# Minibinder mutations at the surface of a DUF2239 protein

The binder covered a patch of a gammaproteobacterial DUF2239 domain-containing protein formed by a helix, neighbouring strands and their loops. The target helix presented acidic E20 and D21, polar H24 and Q25, and hydrophobic V28 and F29. Beside it, the strands contributed Y9, E12, I13, I14 and S15. The 67-residue binder approached through its second and third helices. All structures and binding outcomes described here were computed, not measured.

Target sequence: MNTQYLAIYHKEIISRGSLEDIIHQVKVFNSNIEPMVFEVETCRRIDFSWYGDGATVLANASTDNSQSSKRGRPKLGVKAKEVTLLPRHWEWLSTQKGGASSALRRLVDEAQKNASTEDVICGKQQQLDKFMLAFLGDDPGFEEASRALYRNSKVSFEAAIKSWPADIKDFVMSKFMEISDLHSGVMSA

Starting binder sequence: MSDEEFEKHFRKYAPKLPPSEQKDFKKLLKEVMEYLEGKGSSESIEAFMDREYRMFRKFMRLEREKQ

Computed backbone of the complex, before any changes:
């Protein structure tokens, strides 16, 4: 599955798809516009230069020119750093399958999987709030939408965004419901 | 993609557009179909075309509202 993105132009979604698809579609519509681009899953904004043709833009968005990350994932996987633990911790880790380093990696992986639901909710609320702020911060409904988001009030949130463009309402409601499901989803979701 | 496939998609969507936009849509459709051929996408062609059509309509509306 490819990472999915949105292109926002004049407060509306004008393209959705892979980064390659978005760049092609925007350039086909108008080679001179520079919409904001966000990752669908996380609502995080990505920045890159729209200068040039689609192939040039895609290359820049995928390389150092976009500054997306010079420290992209190392291909080989591990970095060494010094860590201080109690002697009994090192002793136990040393008895584990694969030795202390392997055991520690497994424990950290497990802990990351079990990050508290509250931390996940807060992170998702903050990302959605930043998303809305990026192009709707001056809209009359934004302040109440933000407050309703953080208190998980569907009724207030839906009312606050009522005047927003339909495609934006649909997207943020979808994201709101994902967060709301986490609040209640301890049951069996 | 064949000329028949192009005409199928054009006939499906073009009548829903104002006549003034049908020429622009025809150009867009050609570029999109050439892109899909080069890409070898596994996505449903119908789903992709429906999305392209909706986004084209939205973009044309946004541009006219600026004027």
């Amino acid at each position: 599955m490819n990472t999915q993105y949105l292109a926002i132009y004049h407060k509306e979604i004008i393209s959705r798809g892979s980064l390659e698809d978005i760049i092609h579609q925007v350039k086909v519509f108008n080679s001179n516009i520079e919409p904001m681009v966000f990752e669908v899953e996380t609502c995080r904004r990505i920045d890159f230069s729209w200068y040039g043709d689609g192939a040039t833009v895609l290359a820049n968005a995928s390389t150092d020119n976009s500054q997306s990350s010079k420290r992209g994932r190392p291909k080989l996987g591990v970095k060494a750093k010094e860590v201080t633990l109690l002697p009994r911790h090192w002793e136990w880790l040393s008895t584990q399958k694969g030795g202390a380093s392997s055991a520690l990696r497994r424990l950290v992986d497990e802990a990351q999987k079990n990050a508290s639901t509250e931390d996940v909710i807060c992170g998702k609320q903050q990302q959605l709030d930043k998303f809305m702020l990026a192009f709707l911060g001056d809209d009359p409904g934004f302040e109440e939408a933000s407050r309703a988001l953080y208190r998980n009030s569907k009724v207030s949130f839906e009312a606050a965004i009522k005047s927003w463009p339909a495609d934006i309402k649909d997207f943020v409601m979808s994201k709101f419901m994902e967060i709301s499901d986490l609040h209640s989803g301890v049951m069996s979701a | 993609m064949s000329d028949e496939e192009f005409e199928k998609h054009f006939r499906k969507y073009a009548p829903k557009l104002p006549p003034s936009e049908q020429k622009d849509f025809k150009k867009l459709l050609k570029e999109v179909m050439e892109y899909l051929e080069g890409k070898g996408s596994s996505e449903s062609i119908e789903a992709f075309m429906d999305r392209e059509y909706r986004m084209f309509r939205k973009f044309m509306r946004l541009e006219r509202e600026k004027q």

Each design was built on and compared with the baseline, the best design up to that point.

## E52T

The predicted result of E52T was weaker binding. On binder helix 3, E52 had packed against the target's Q25 and hydrogen-bonded to it. The shorter, β-branched threonine may have lacked the reach to do either, but the variant could not be placed reliably on the target.

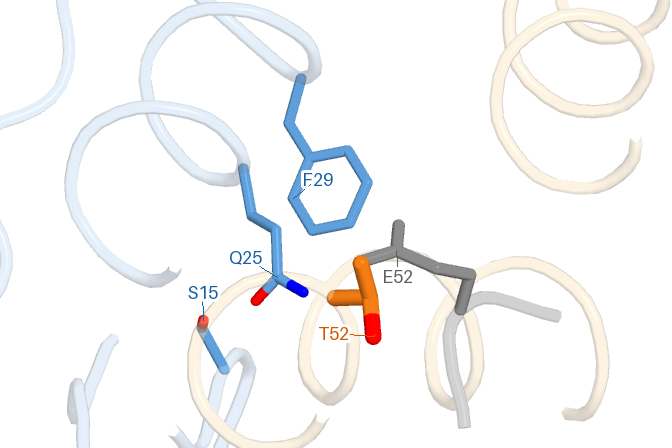
E52T near target S15, Q25 and F29, with the variant overlaid on the earlier pose (old side chain gray, new orange, target residues blue). The close-ups each come from a single predicted structure, whose polar contacts are dashed; the text goes by what most predictions agree on, which may be fewer bonds.

## V32S

In complex with the target, the V32S variant was predicted to bind more favorably than the baseline. Valine, on helix 2, had only grazed the target's H24, and serine grazed both H24 and V28. A small polar group may have suited this partly polar surface, although such light contacts did not explain the gain. V32S was carried forward.

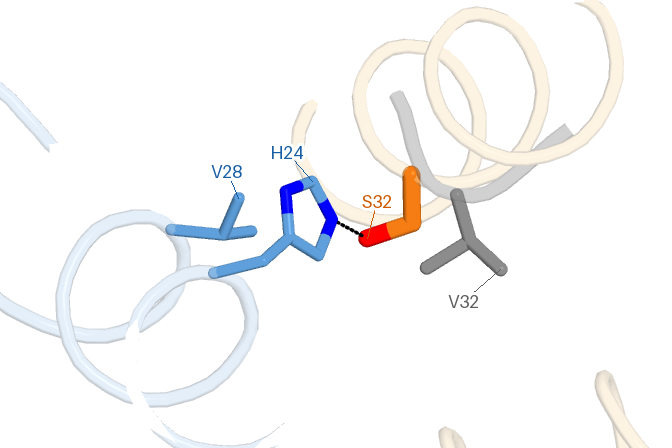
V32S with target H24 and V28.

## K66Q

In this model, K66Q appeared to make the binder much worse at binding. K66, at the end of helix 3, had hydrogen-bonded to the target's Y9 and rested against H10. Losing that bond or the charge may have mattered in this background, but the variant's position was too uncertain to tell.

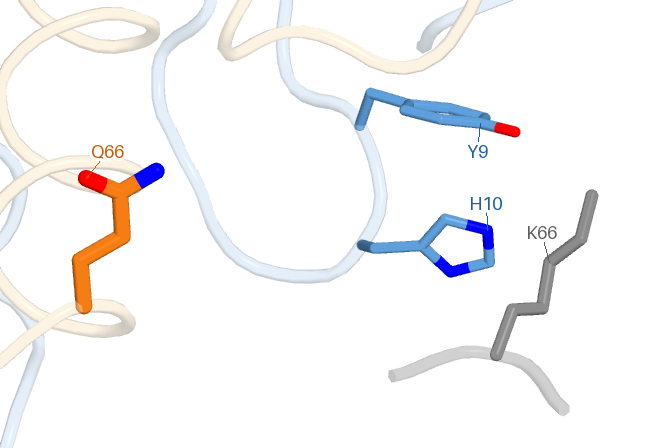
K66Q near target Y9 and H10, with the variant overlaid on the earlier pose.

## L28K

After L28K, the binder was expected to bind more tightly. Like leucine, the lysine on helix 2 lay against the target's V28 and F29, presumably using its hydrocarbon stem while its charged tip remained solvated. Binder K39 gained a salt bridge to target E20, whereas K58 lost one to target E12 and L62 left target Y9. L28K was retained.

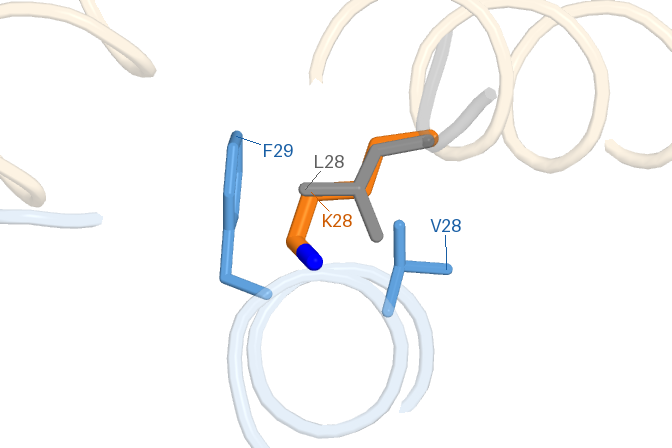
L28K with target V28 and F29.

## R61K

The modelled effect of R61K was to reduce binding. Both side chains formed a salt bridge from helix 3 to the target's E12, so that contact did not explain the loss. Elsewhere, binder Y35, F59 and L62 lost packing on target E20, Y9 and E12, respectively, while F59 and E63 gained contacts with target I14 and N30. The baseline kept arginine.

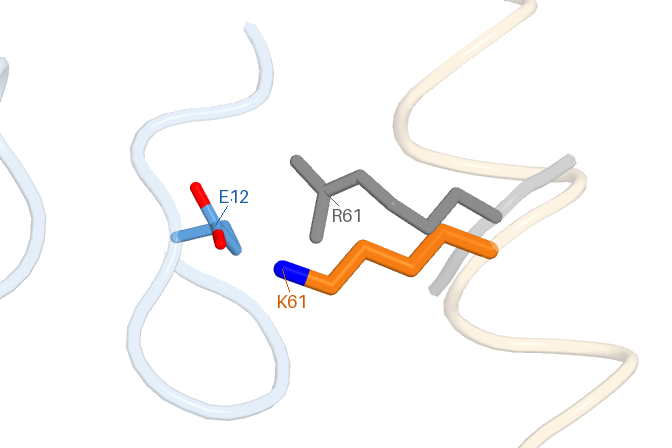
R61K with target E12.

## E52F

E52F, when placed in the baseline, shifted predicted binding favorably. The glutamate's hydrogen bond to target Q25 gave way to packing against target F29, and burying one aromatic ring against another probably outweighed the lost bond. Binder K28 also gained a hydrogen bond to the backbone of target F29, and L62 returned to target Y9. This design became the baseline.

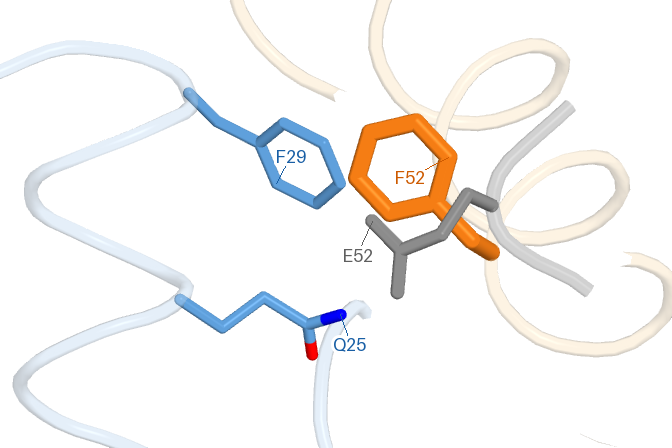
E52F with target Q25 and F29.

## M55N, L62M and K66Q

For M55N, L62M and K66Q together, the prediction was improved binding. All three lay on helix 3. N55 preserved methionine's packing on target I14 and F29 and added a hydrogen bond to the I14 backbone, a natural pairing for an amide beside a strand. M62 extended leucine's contacts with target Y9 and E12 to H10. Q66 stayed against target H10 but lost the bond to Y9.

Binder S32 and F52 also gained contacts with target Q25, and F59 with target I14. No single mutation could be credited, though K66Q, damaging on its own earlier, was tolerated in this setting. All three were kept.

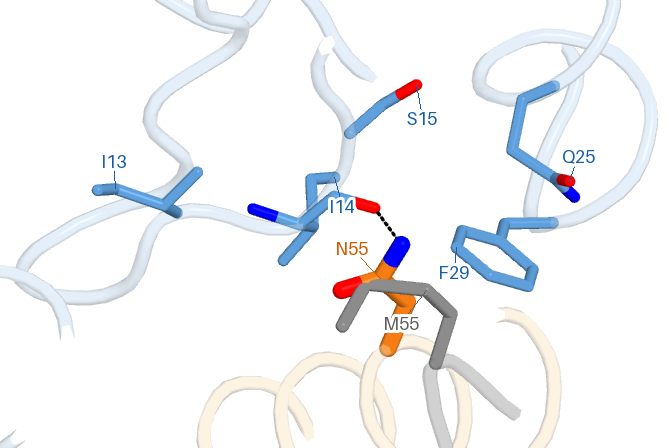
M55N with target I13, I14, S15, Q25 and F29.

## K27A, Y53F and F59V

The variant combining K27A, Y53F and F59V was computed to bind about as favorably as the baseline. Binder positions 27 (helix 2) and 53 (helix 3) made no lasting target contact before or after. At position 59, valine kept target I14 and F29 but gave up Y9, N30 and I33. New contacts from binder K58 to target E12 and I14 may have compensated. The mutations were not adopted.

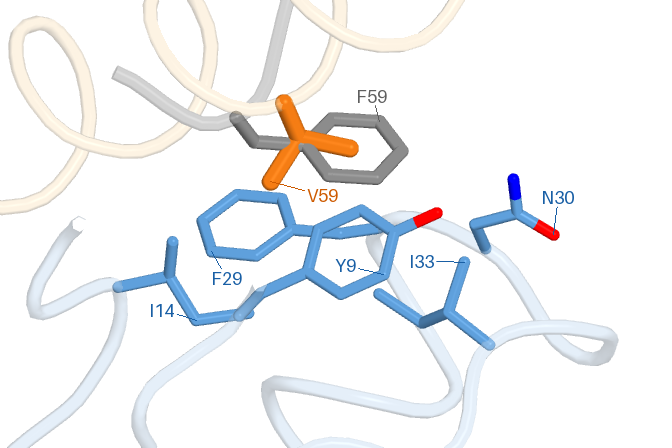
F59V with target Y9, I14, F29, N30 and I33.

## K58R

K58R appeared to leave the modelled binder far worse at binding. Arginine, on helix 3, kept the hydrogen bond to the target's I13 backbone and the salt bridge to D167, but no longer packed on E12. Binder N55 lost its bond to target I14, and S32 and F52 lost target Q25. The bulkier guanidinium group may have disturbed the fit along the strand.

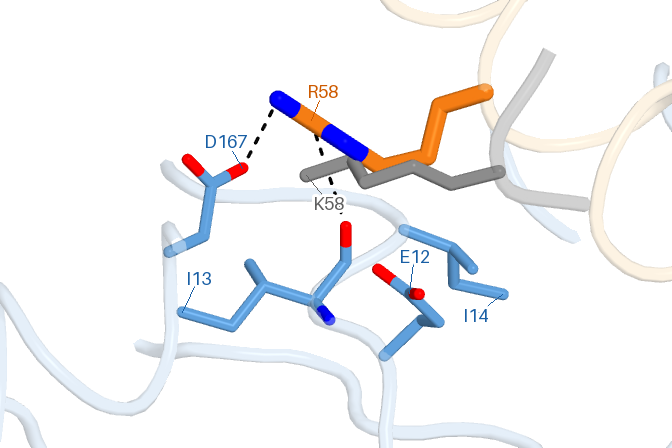
K58R with target E12, I13, I14 and D167.

## M60L

With M60L, the binder was expected to bind much more loosely. Neither residue at this helix 3 position steadily touched the target. Nevertheless, hydrogen bonds from binder S32 to target Q25 and from E63 to target Y9 disappeared, as did F59's packing on Y9, while M62 gained target I14. An indirect effect through the binder's own packing was plausible.

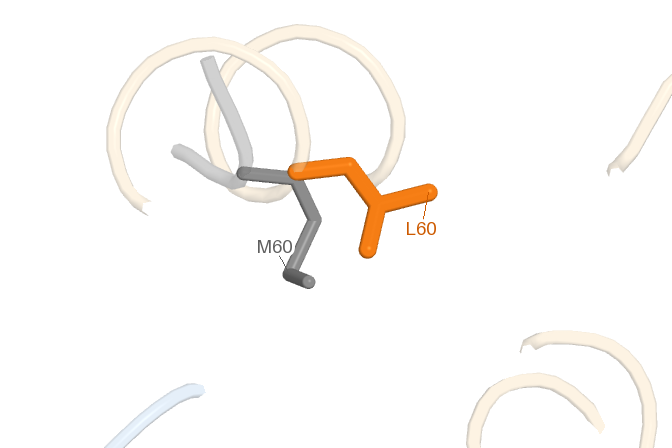
M60L, with no target residue close enough to be drawn.

## E31V

E31V essentially left predicted binding as it was. The glutamate on helix 2 had packed on target V28, whereas valine only brushed V28 and H24, and binder S32 lost its bond to target Q25. Neither contact seemed decisive by itself, and glutamate stayed.

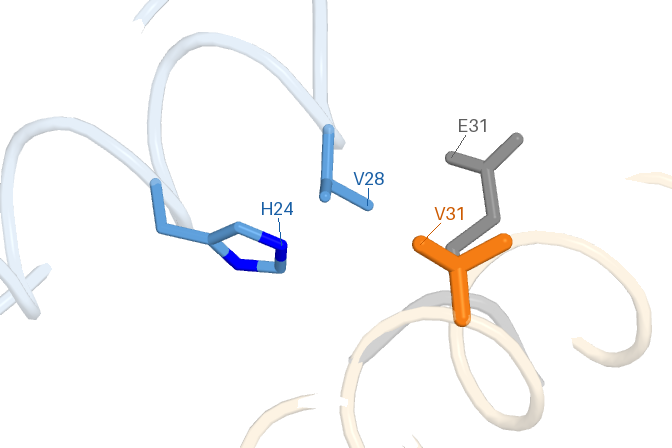
E31V with target H24 and V28.

## F56Y

Introduced into the baseline, F56Y left computed binding about where it was. Both rings packed from helix 3 against target F29, suggesting that the hydroxyl had room but nothing to add. Phenylalanine was kept.

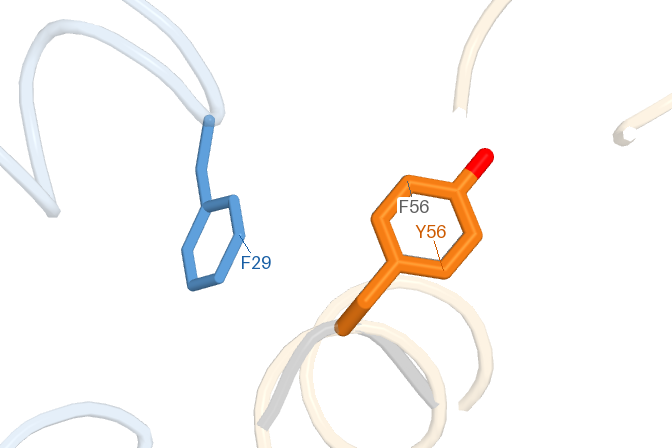
F56Y with target F29.

## N55Q, F56Y and R61F

Under N55Q, F56Y and R61F, predicted binding deteriorated sharply. The longer Q55 still touched target F29 but abandoned I14 and its backbone to hydrogen-bond with Q25. Y56 remained on target F29, while F61 lost the salt bridge to target E12 and found no replacement. Because F56Y alone had been neutral, the other two mutations were the likelier causes, but their effects could not be separated.

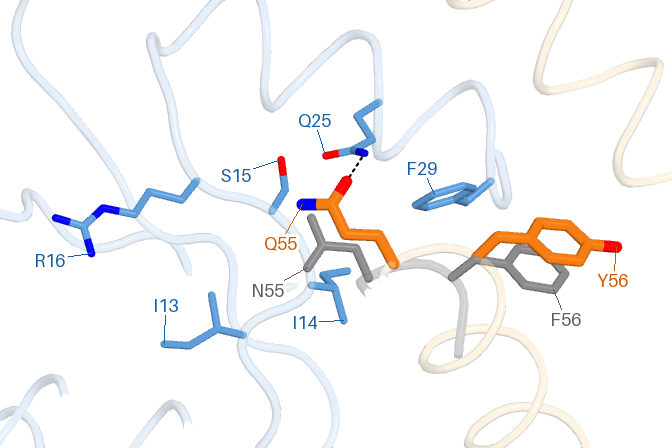
N55Q and F56Y with target I13, I14, S15, R16, Q25 and F29.

## F59L

In the modelled complex, the F59L variant was predicted to bind less favorably than the baseline. Leucine retained target Y9, I14 and F29 but missed N30 and I33, and binder E63 and Q66 lost their contacts with target Y9 and H10. The end of helix 3 may have loosened. Lost bulk was an incomplete explanation, since the smaller valine had been tolerated alongside two other mutations.

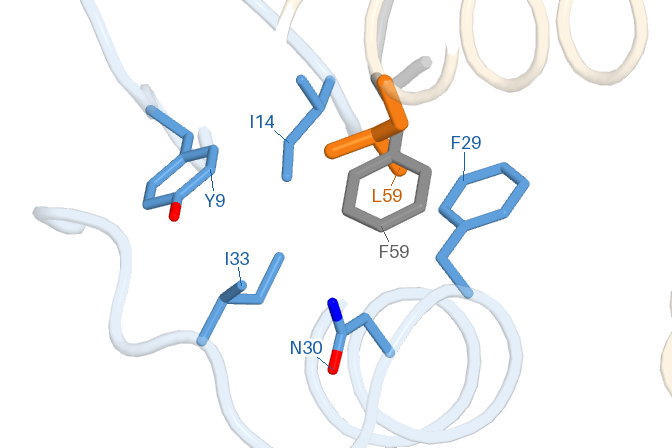
F59L with target Y9, I14, F29, N30 and I33.

## Y35F

According to the model, Y35F left the binder markedly worse at binding. The tyrosine on helix 2 had hydrogen-bonded to target D21 and packed on D21 and H24. Phenylalanine lay against E20 and H24 instead, without the bond. The hydroxyl had probably anchored the ring at this acidic end of the target helix.

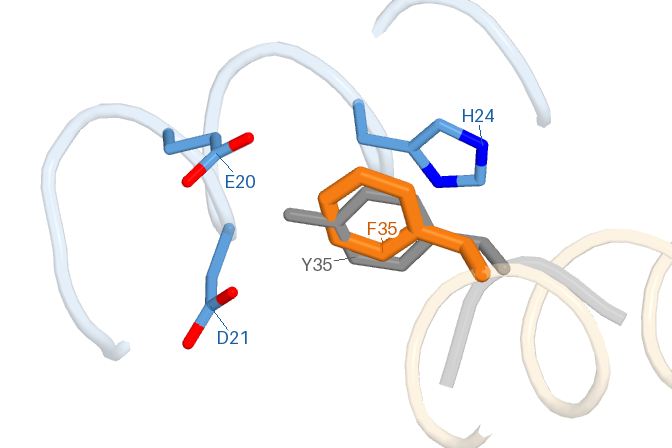
Y35F with target E20, D21 and H24.

## E63L

After E63L, much looser binding was predicted. E63, on helix 3, had both packed against and hydrogen-bonded to the target's Y9, whereas leucine made no sustained contact. The position apparently needed an acceptor for the tyrosine hydroxyl.

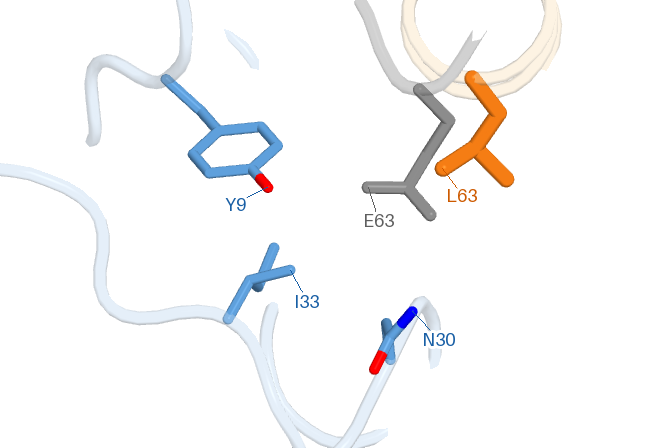
E63L with target Y9, N30 and I33.

## F52Y

The computed effect of F52Y was a large reduction in binding. Tyrosine still packed on target Q25 and F29, but binder F59 lost packing on target I14, and E63 on target Y9. The hydroxyl may have been awkward to accommodate, although the local contacts did not account for the size of the loss.

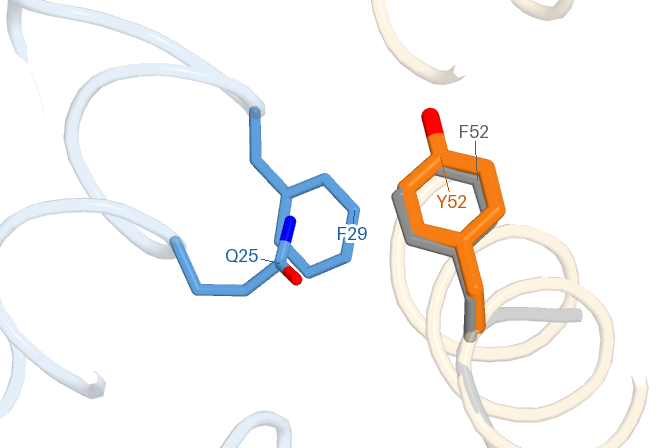
F52Y with target Q25 and F29.

## R61K in the later baseline

R61K, placed in this baseline, left predicted binding roughly unchanged. Lysine again preserved the salt bridge to target E12, this time without rearrangements elsewhere. Its earlier cost therefore seemed to depend on the surrounding sequence. Arginine was retained.

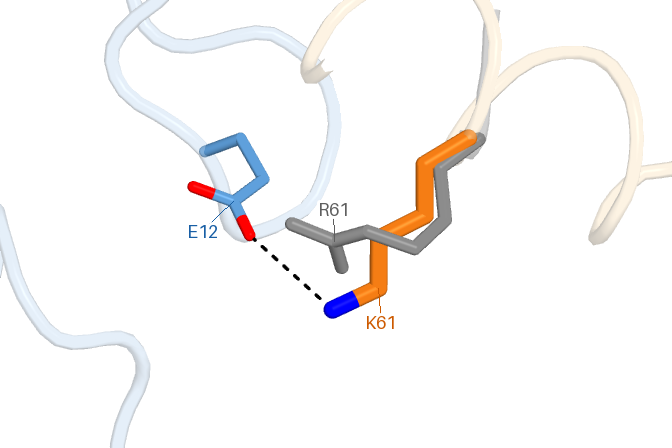
R61K with target E12.

## Final design and interface requirements

The best design carried L28K, V32S, E52F, M55N, L62M and K66Q. It was predicted to bind far better than the starting binder, with a confidently modelled interface.

Final binder sequence: MSDEEFEKHFRKYAPKLPPSEQKDFKKKLKESMEYLEGKGSSESIEAFMDRFYRNFRKFMRMEREQQ

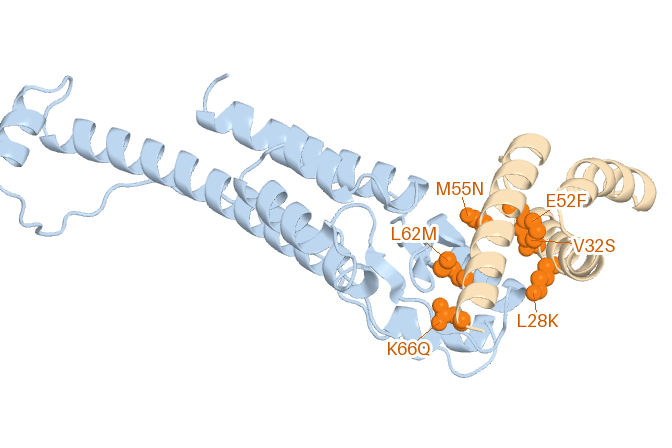
The final complex, with the target pale blue, the binder pale orange and side chains differing from the start as orange spheres.

The predictions favored a hydrophobic centre around target F29, formed by phenylalanines at binder positions 52 and 59, either phenylalanine or tyrosine at 56, and the stem of K28. Around it they favored well-placed polar groups: binder Y35 for target D21, a small serine at 32 near target Q25, and E63 for target Y9. Along the target strand, they favored lysine specifically at binder position 58, reaching the I13 backbone and D167, and a positive residue at 61 facing E12. Binder N55, M62 and Q66 were supported only as a set.

The predictions argued against removing the hydrogen-bonding groups at binder positions 35 and 63, and against threonine or tyrosine at 52. They also disfavored assuming that conservative substitutions were safe, since K58R, F59L and even the non-contacting M60L all weakened modelled binding.